# Designing a helical minibinder against TsaE

A phenylalanine sits in a surface loop of Staphylococcus TsaE, offering its aromatic ring to a binding partner. Around it lies a mixed patch of greasy, polar and charged side chains. TsaE, our target, helps make the tRNA modification threonylcarbamoyladenosine, and our binder is a 67-residue miniprotein with two helices.

Target sequence: MIRINNLHEMDTFAAKLVSTLVTGDLILLNGDLGAGKTTLAQFIGKHLGVKRHINSPTFNIIKSYQGSKLKMHHMDCYRLEGMEEDLGFDEYFDDDGISIVEWSQFIQDLLPEEHLTIDIHIINEQERELSLNAQGKHYEAIKEAIENEYFID

Starting binder: EERRRRRRRKLMKFFKFFLKIEKKLRKFFDENPEDVSVEVEDAAFEAFDAIFEITYEELIKILEEEQ

The two are predicted to dock like this:
Amino acid sequence: MIRINNLHEMDTFAAKLVSTLVTGDLILLNGDLGAGKTTLAQFIGKHLGVKRHINSPTFNIIKSYQGSKLKMHHMDCYRLEGMEEDLGFDEYFDDDGISIVEWSQFIQDLLPEEHLTIDIHIINEQERELSLNAQGKHYEAIKEAIENEYFID
Amino acid sequence: EERRRRRRRKLMKFFKFFLKIEKKLRKFFDENPEDVSVEVEDAAFEAFDAIFEITYEELIKILEEEQ
Repeated sequence: MIRINNLHEMDTFAAKLVSTLVTGDLILLNGDLGAGKTTLAQFIGKHLGVKRHINSPTFNIIKSYQGSKLKMHHMDCYRLEGMEEDLGFDEYFDDDGISIVEWSQFIQDLLPEEHLTIDIHIINEQERELSLNAQGKHYEAIKEAIENEYFID
Repeated sequence: EERRRRRRRKLMKFFKFFLKIEKKLRKFFDENPEDVSVEVEDAAFEAFDAIFEITYEELIKILEEEQ
């Protein structure tokens, strides 16, 4: 569990995460409404060198950004609950850059098996706790590298 | 039940159409970095996002009225 006490610490976490990412990486962001999924995605995009304003893709489903380091495909699947049709997600997962998915449970059957999941737990108005769950050796290495920066008892 | 399937099909068609446009817009700016500034690119995507949102909201209103 990684403790995040304020927005600055979330920004620092995003910087550390981005330092471990390579093209093709898939990050799933989990948490309740208002947990900070979009805020974390914005910080990740910032550290990837995205210059454009990053907005929630809630109604767009998918917004793609070019960063100086990597492309970022930002997805919000909330509006896809109960829909069976594939929007061509593999085209984005297989594209140059990284993919960040909010509400990924609504496209669970379409997700690559290997990924990193970040669960954002609300502690109070300003504080969060992050749980990292890795699927695949590449993501296990990412998880380990990040957690070594955040030594917790 | 059949009405629900028609509504979902219309929504998916709408999403596919706008995602295709977004992709072409991104490709244009990615392939022409020397011709336009980041400020122009940002303005173009803000305008596109506004069109997408307004159009989506009108579509939802129409679909809800069709019951």

Every structure here is computed, and every effect on binding is a prediction rather than a measurement.

At the start, the binder's first helix lies against the target's I61, I62, S64, M83, E85, L87 and E91. Its second helix meets the target's R52, F59, N60, K63 and R79. Each trial mutates the best binder so far, called the reference, and is compared with it.

## Trial 1: F15P + E53Y

The pair F15P + E53Y gives a predicted loss. In the reference, the binder's F15 rests against the target's I61 and L87, while its E53 lies on the target's F59. The variant cannot be placed with confidence, so its contacts are unknown. Proline is a natural suspect, since it removes a large hydrophobic side chain and interrupts the hydrogen bonding of the first helix, but the tyrosine may contribute too.

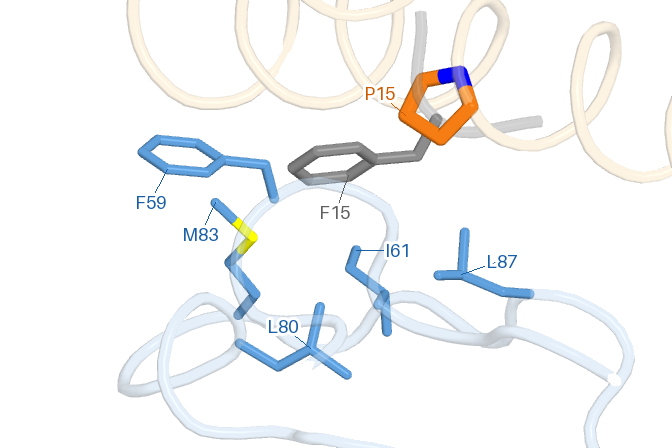
F15P near the target's F59, I61 and L87, with the old side chain gray, the new one orange and target residues blue. The close-ups each come from a single predicted structure, whose polar contacts are dashed; a bond that most other predictions lack is treated as absent in the text.

## Trial 2: F15L + D42W + D49N + E53K

With F15L + D42W + D49N + E53K, computed binding goes down, and again no reliable pose emerges. Leucine offers less surface than the binder's F15, and tryptophan adds bulk where D42 only grazes the target's R52 and H53. The binder's D49 hydrogen bonds to the target's N60 and forms a salt bridge with K63, which neutral asparagine cannot keep. Position 53 also reverses its charge. No single mutation can be blamed.

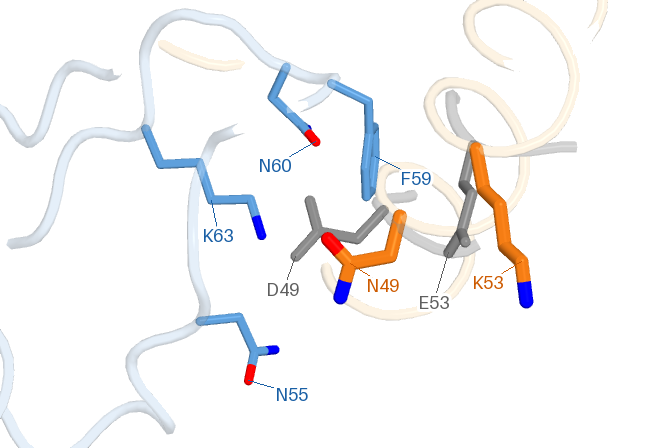
D49N and E53K, laid onto the reference pose, with the target's N55, F59, N60 and K63.

## Trial 3: V38L + F45H + E46D + E64D

The combination V38L + F45H + E46D + E64D ranks better and becomes the reference. On the second helix, the longer L38 settles against the target's K51, which valine hardly reached. H45 keeps phenylalanine's contact with the target's R52 and adds a hydrogen bond, something an all-carbon ring cannot do. D46 brushes the target's H53 and N55, the binder's D64 makes no lasting contact, and its unchanged D42 now leans on H53. A closer fit along this loop may explain the gain, though the credit belongs to the set.

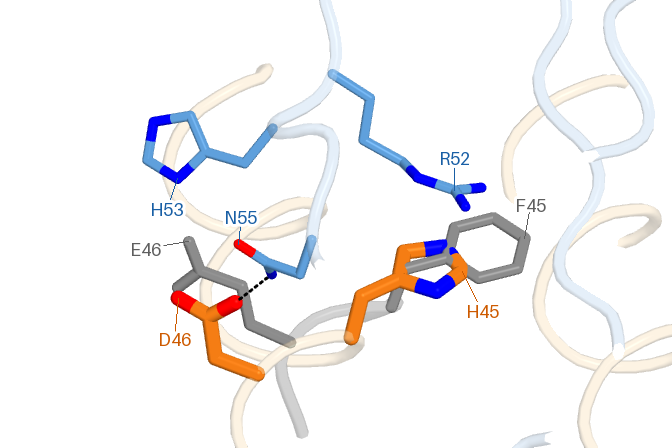
F45H and E46D beside the target's R52, H53 and N55.

## Trial 4: E22D

Predicted affinity is lower for E22D. The binder's E22, on the first helix, hydrogen bonds to the backbone of the target's S64, in a strand. Aspartate keeps the charge but is one carbon shorter, and the variant has no dependable pose. A backbone partner can do little to meet a shorter side chain halfway, so reach probably matters.

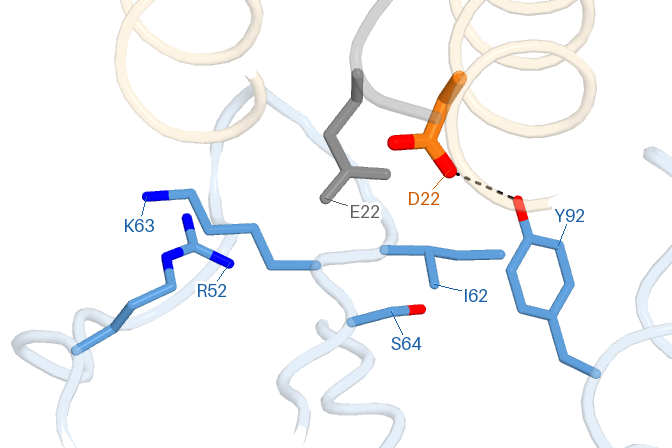
E22D with the target's I62, K63 and S64.

## Trial 5: E53K

On its own, E53K is predicted to be helpful, and it is carried forward. The binder's position 53 lies against the target's F59 both before and after, so the contacts don't explain the difference. Lysine's long carbon chain and positive tip may suit an aromatic ring better than a carboxylate does. This mutation was also part of trial 2, which shows how a group can hide a useful member.

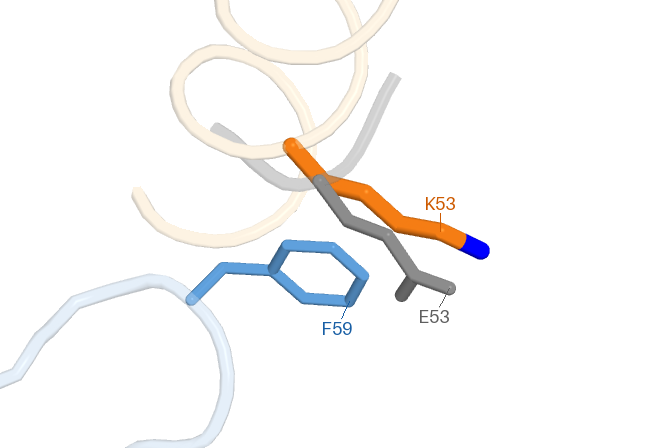
E53K next to the target's F59.

## Trial 6: E22K

E22K brings a large predicted loss, and the binder's placement becomes uncertain. Lysine has length to spare, but it cannot accept a hydrogen bond as the binder's E22 presumably does from the backbone of the target's S64. Together with trial 4, this suggests that the position needs both glutamate's reach and its acceptor oxygens.

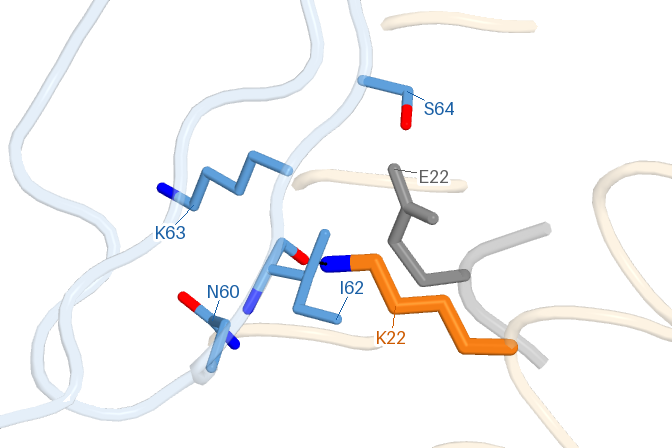
E22K with the target's N60, I62, K63 and S64.

## Trial 7: R26E

R26E leaves computed binding about where it was, so the reference stays. The binder's R26 sits on the target's S64, close to the like charge of K71. Glutamate keeps the S64 contact and removes that pairing, while the binder's E22 picks up a hydrogen bond to the target's N60. Relieving an apparent repulsion is evidently not enough by itself.

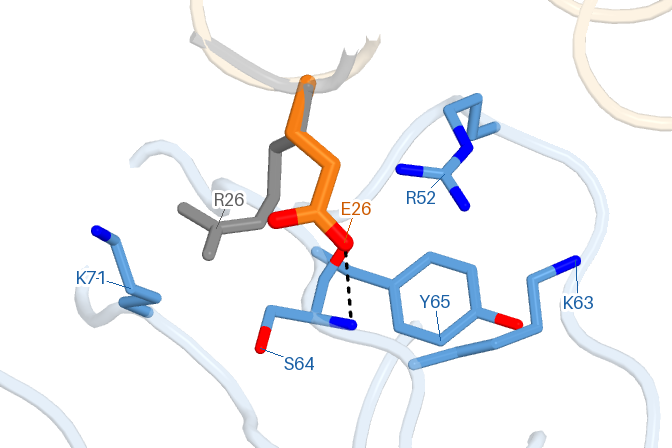
R26E near the target's R52, S64 and K71.

## Trial 8: R8Y

The R8Y variant ranks far worse. In the reference, the binder's R8 lies along the target's M83, and in the starting design it hydrogen bonds to the backbone of G82. Tyrosine might seem a fair partner for methionine, yet no trustworthy pose results. This loop, with the acidic E84, E85 and D86 just beyond, may prefer a flexible, positive side chain to a rigid ring.

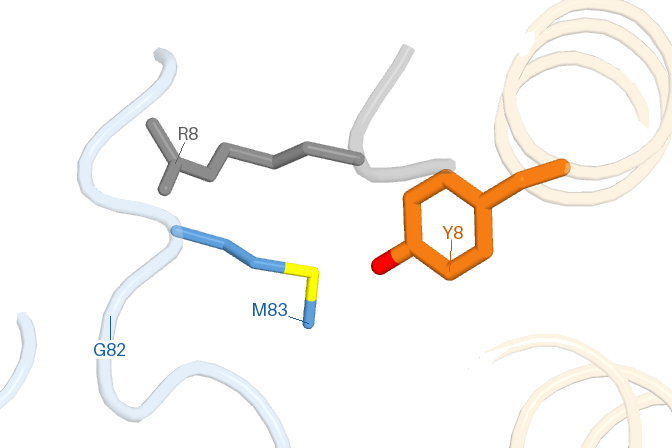
R8Y, laid onto the reference pose, beside the target's G82 and M83.

## Trial 9: H45F

Restoring the original phenylalanine with H45F is predicted to be harmful. Either ring at this binder position rests against the target's R52, and the hydrogen bond seen in trial 3 is not a steady feature of the current reference. Histidine's polarity may help a little in this setting, but the contacts offer no clear reason.

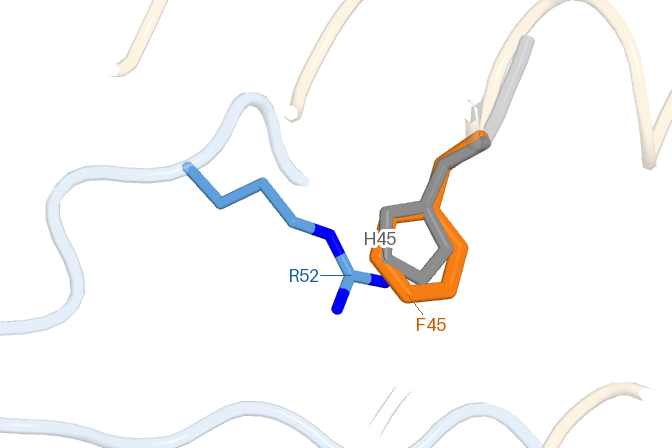
H45F against the target's R52.

## Trial 10: R26N

Computed binding goes up with R26N, making this the new reference. Asparagine only skims the target's R52 and S64, and the like-charge pairing with K71 disappears. Further along the first helix, the binder's K16 regains the salt bridge to the target's E85 that it had at the start. Since glutamate also removed the positive charge without benefit, the advantage may lie in being small and neutral.

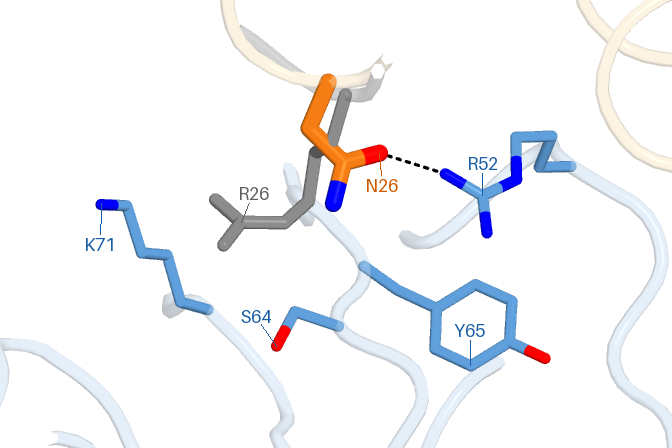
R26N with the target's R52, S64 and K71.

## Trial 11: F18K

For F18K, the result is a predicted loss. The binder's F18 has no stable contact with the target, whereas lysine reaches the target's N60 and hydrogen bonds to both its side chain and its backbone. Meanwhile, the binder's D49 loses its bond to N60, E22 loses its bond to the target's S64, and L11 leaves the target's M83. The new bonds seem to come at the expense of more useful ones.

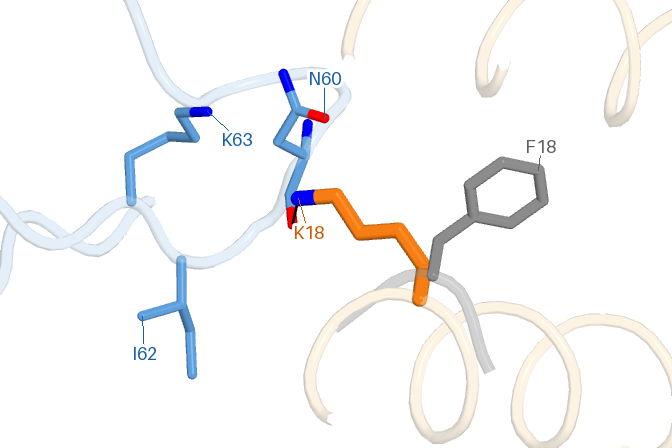
F18K near the target's N60, I62 and K63.

## Trial 12: L19I

L19I is predicted to be harmless but brings no gain, and leucine stays. The binder's L19 nestles against the target's I62 and L87. Isoleucine, which branches closer to the backbone, makes only glancing contact with these and with N60 and Y92. This hydrophobic spot appears to tolerate a small change of shape.

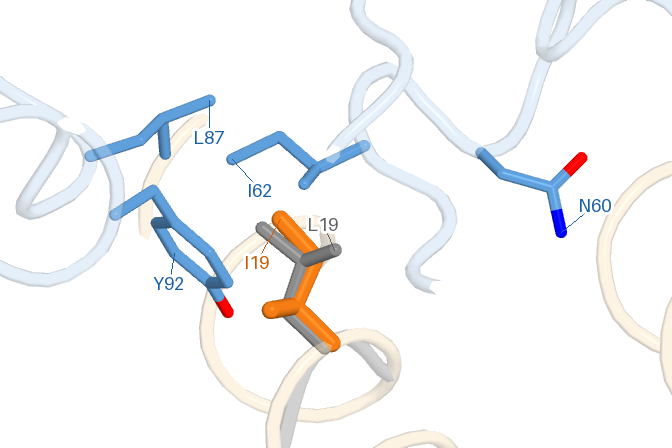
L19I among the target's N60, I62, L87 and Y92.

## Trial 13: D42N + K53R

Predicted affinity is higher with D42N + K53R, and both mutations join the reference. The binder's N42 does what aspartate did, lying against the target's R52 and H53 and hydrogen bonding to the H53 backbone, so that contact needs no negative charge. The binder's R53 stays on the target's F59, where its flat guanidinium group could suit the ring. The binder's D46 also gains a hydrogen bond to the target's N55. Which mutation matters more is unresolved.

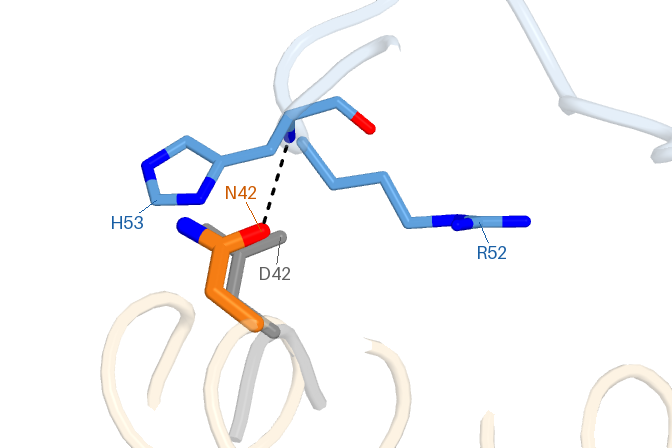
D42N beside the target's R52 and H53.

## Trial 14: H45F

On this newer reference, H45F ranks about the same, and histidine is retained. The ring still lies on the target's R52. The binder's E41 gains a salt bridge to R52 and its D30 meets the target's Q66, while its D46 loses the bond to N55 and its D49 sits less snugly on K63. These shifts may offset one another. Set beside trial 9, histidine's edge looks dependent on its surroundings.

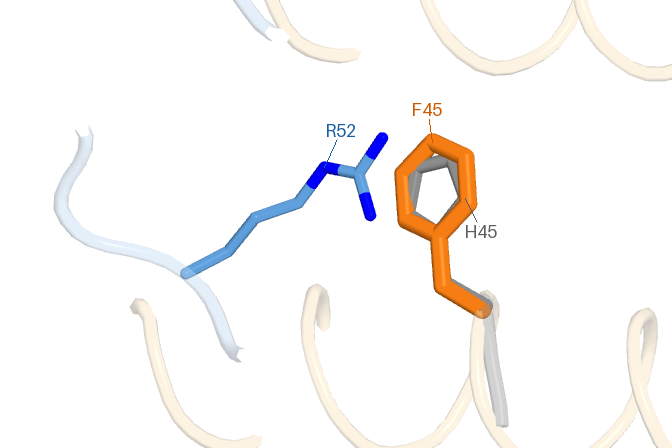
H45F and the target's R52.

## Trial 15: L38I + H45A + D49Y + E57D

Computed binding falls sharply with L38I + H45A + D49Y + E57D, and the binder adopts a different pose. Its I38 loses the target's K51 and R52, A45 trades R52 for T58 and F59, and D57 loses a faint contact with F59. The binder's Y49 gives up the salt bridge to the target's K63, instead lying against F59, I61 and R79 and bonding to the N60 backbone. Removing several of the second helix's footholds together probably lets it shift, and the new contacts do not compensate.

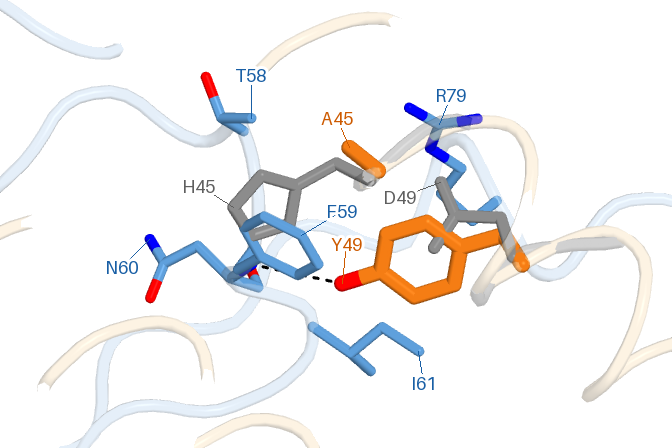
D49Y and H45A, with the old binder laid onto the new pose, near the target's T58, F59, N60, I61 and R79.

## Trial 16: F52M

F52M yields a predicted gain and is kept. The binder's M52 touches the target's F59 and N60, just as phenylalanine did, and the changes appear elsewhere. The binder's F15 moves from the target's L87 to F59 and R79, and its M12 reaches L80. The binder's L11 lets go of the target's M83, and D46 of N55. A slimmer, more flexible side chain may give the first helix room to close in on F59.

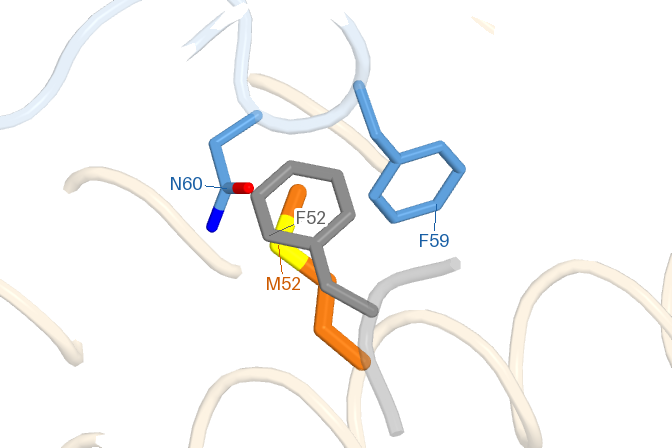
F52M against the target's F59 and N60.

## Trial 17: K23E + F48L

The double mutant K23E + F48L ranks worse. The binder's K23 forms a salt bridge with the target's E91 and lies against Y92, both in a helix, and glutamate keeps neither contact. The binder's L48 loses a light touch on the target's N60. Its F15 slips back from F59 and R79 to L87, and its M12 leaves L80, although its E22 gains a salt bridge with the target's R52. Placing an acid opposite E91 is a plausible cause, but the two mutations are not separated.

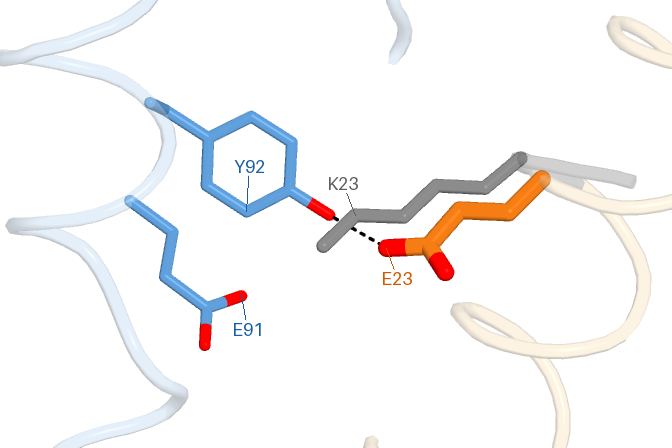
K23E with the target's E91 and Y92.

## What TsaE wants from a binder

The best design is the reference from trial 16, which ranks far better than the start and has a confidently predicted interface. It carries R26N + V38L + D42N + F45H + E46D + F52M + E53R + E64D.

Final binder: EERRRRRRRKLMKFFKFFLKIEKKLNKFFDENPEDVSLEVENAAHDAFDAIMRITYEELIKILDEEQ

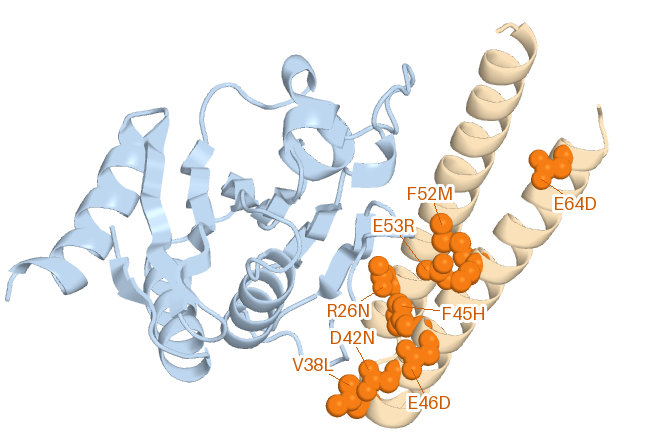
The final complex, with the target pale blue, the binder pale orange and side chains that differ from the start as orange spheres.

The predictions favor a binder that surrounds the target's F59, using an aromatic F15, a flexible M52, Y56 and a long, positive side chain at 53. Next to these, the binder's hydrophobic M12 and L19 cover the target's I62, L80, M83 and L87, with isoleucine tolerated at 19.

Polar contacts frame that center. The favored design presents R8, K16 and K23 to the target's G82 backbone, E85 and E91, respectively. It keeps a full-length glutamate at 22 for the target's S64 backbone, and D49 for N60 and K63. Small, neutral N26 ends up hydrogen bonded to the target's R52 and S64 backbone, while the binder's L38, N42 and H45 line the loop from K51 to H53.

The predictions argue against shortening or reversing the charge of the binder's E22, putting tyrosine at 8, or adding a lysine at 18 that competes for the target's N60. Proline in the first helix, an acid at 23 and replacing D49 also look risky, though each is tested only alongside other mutations.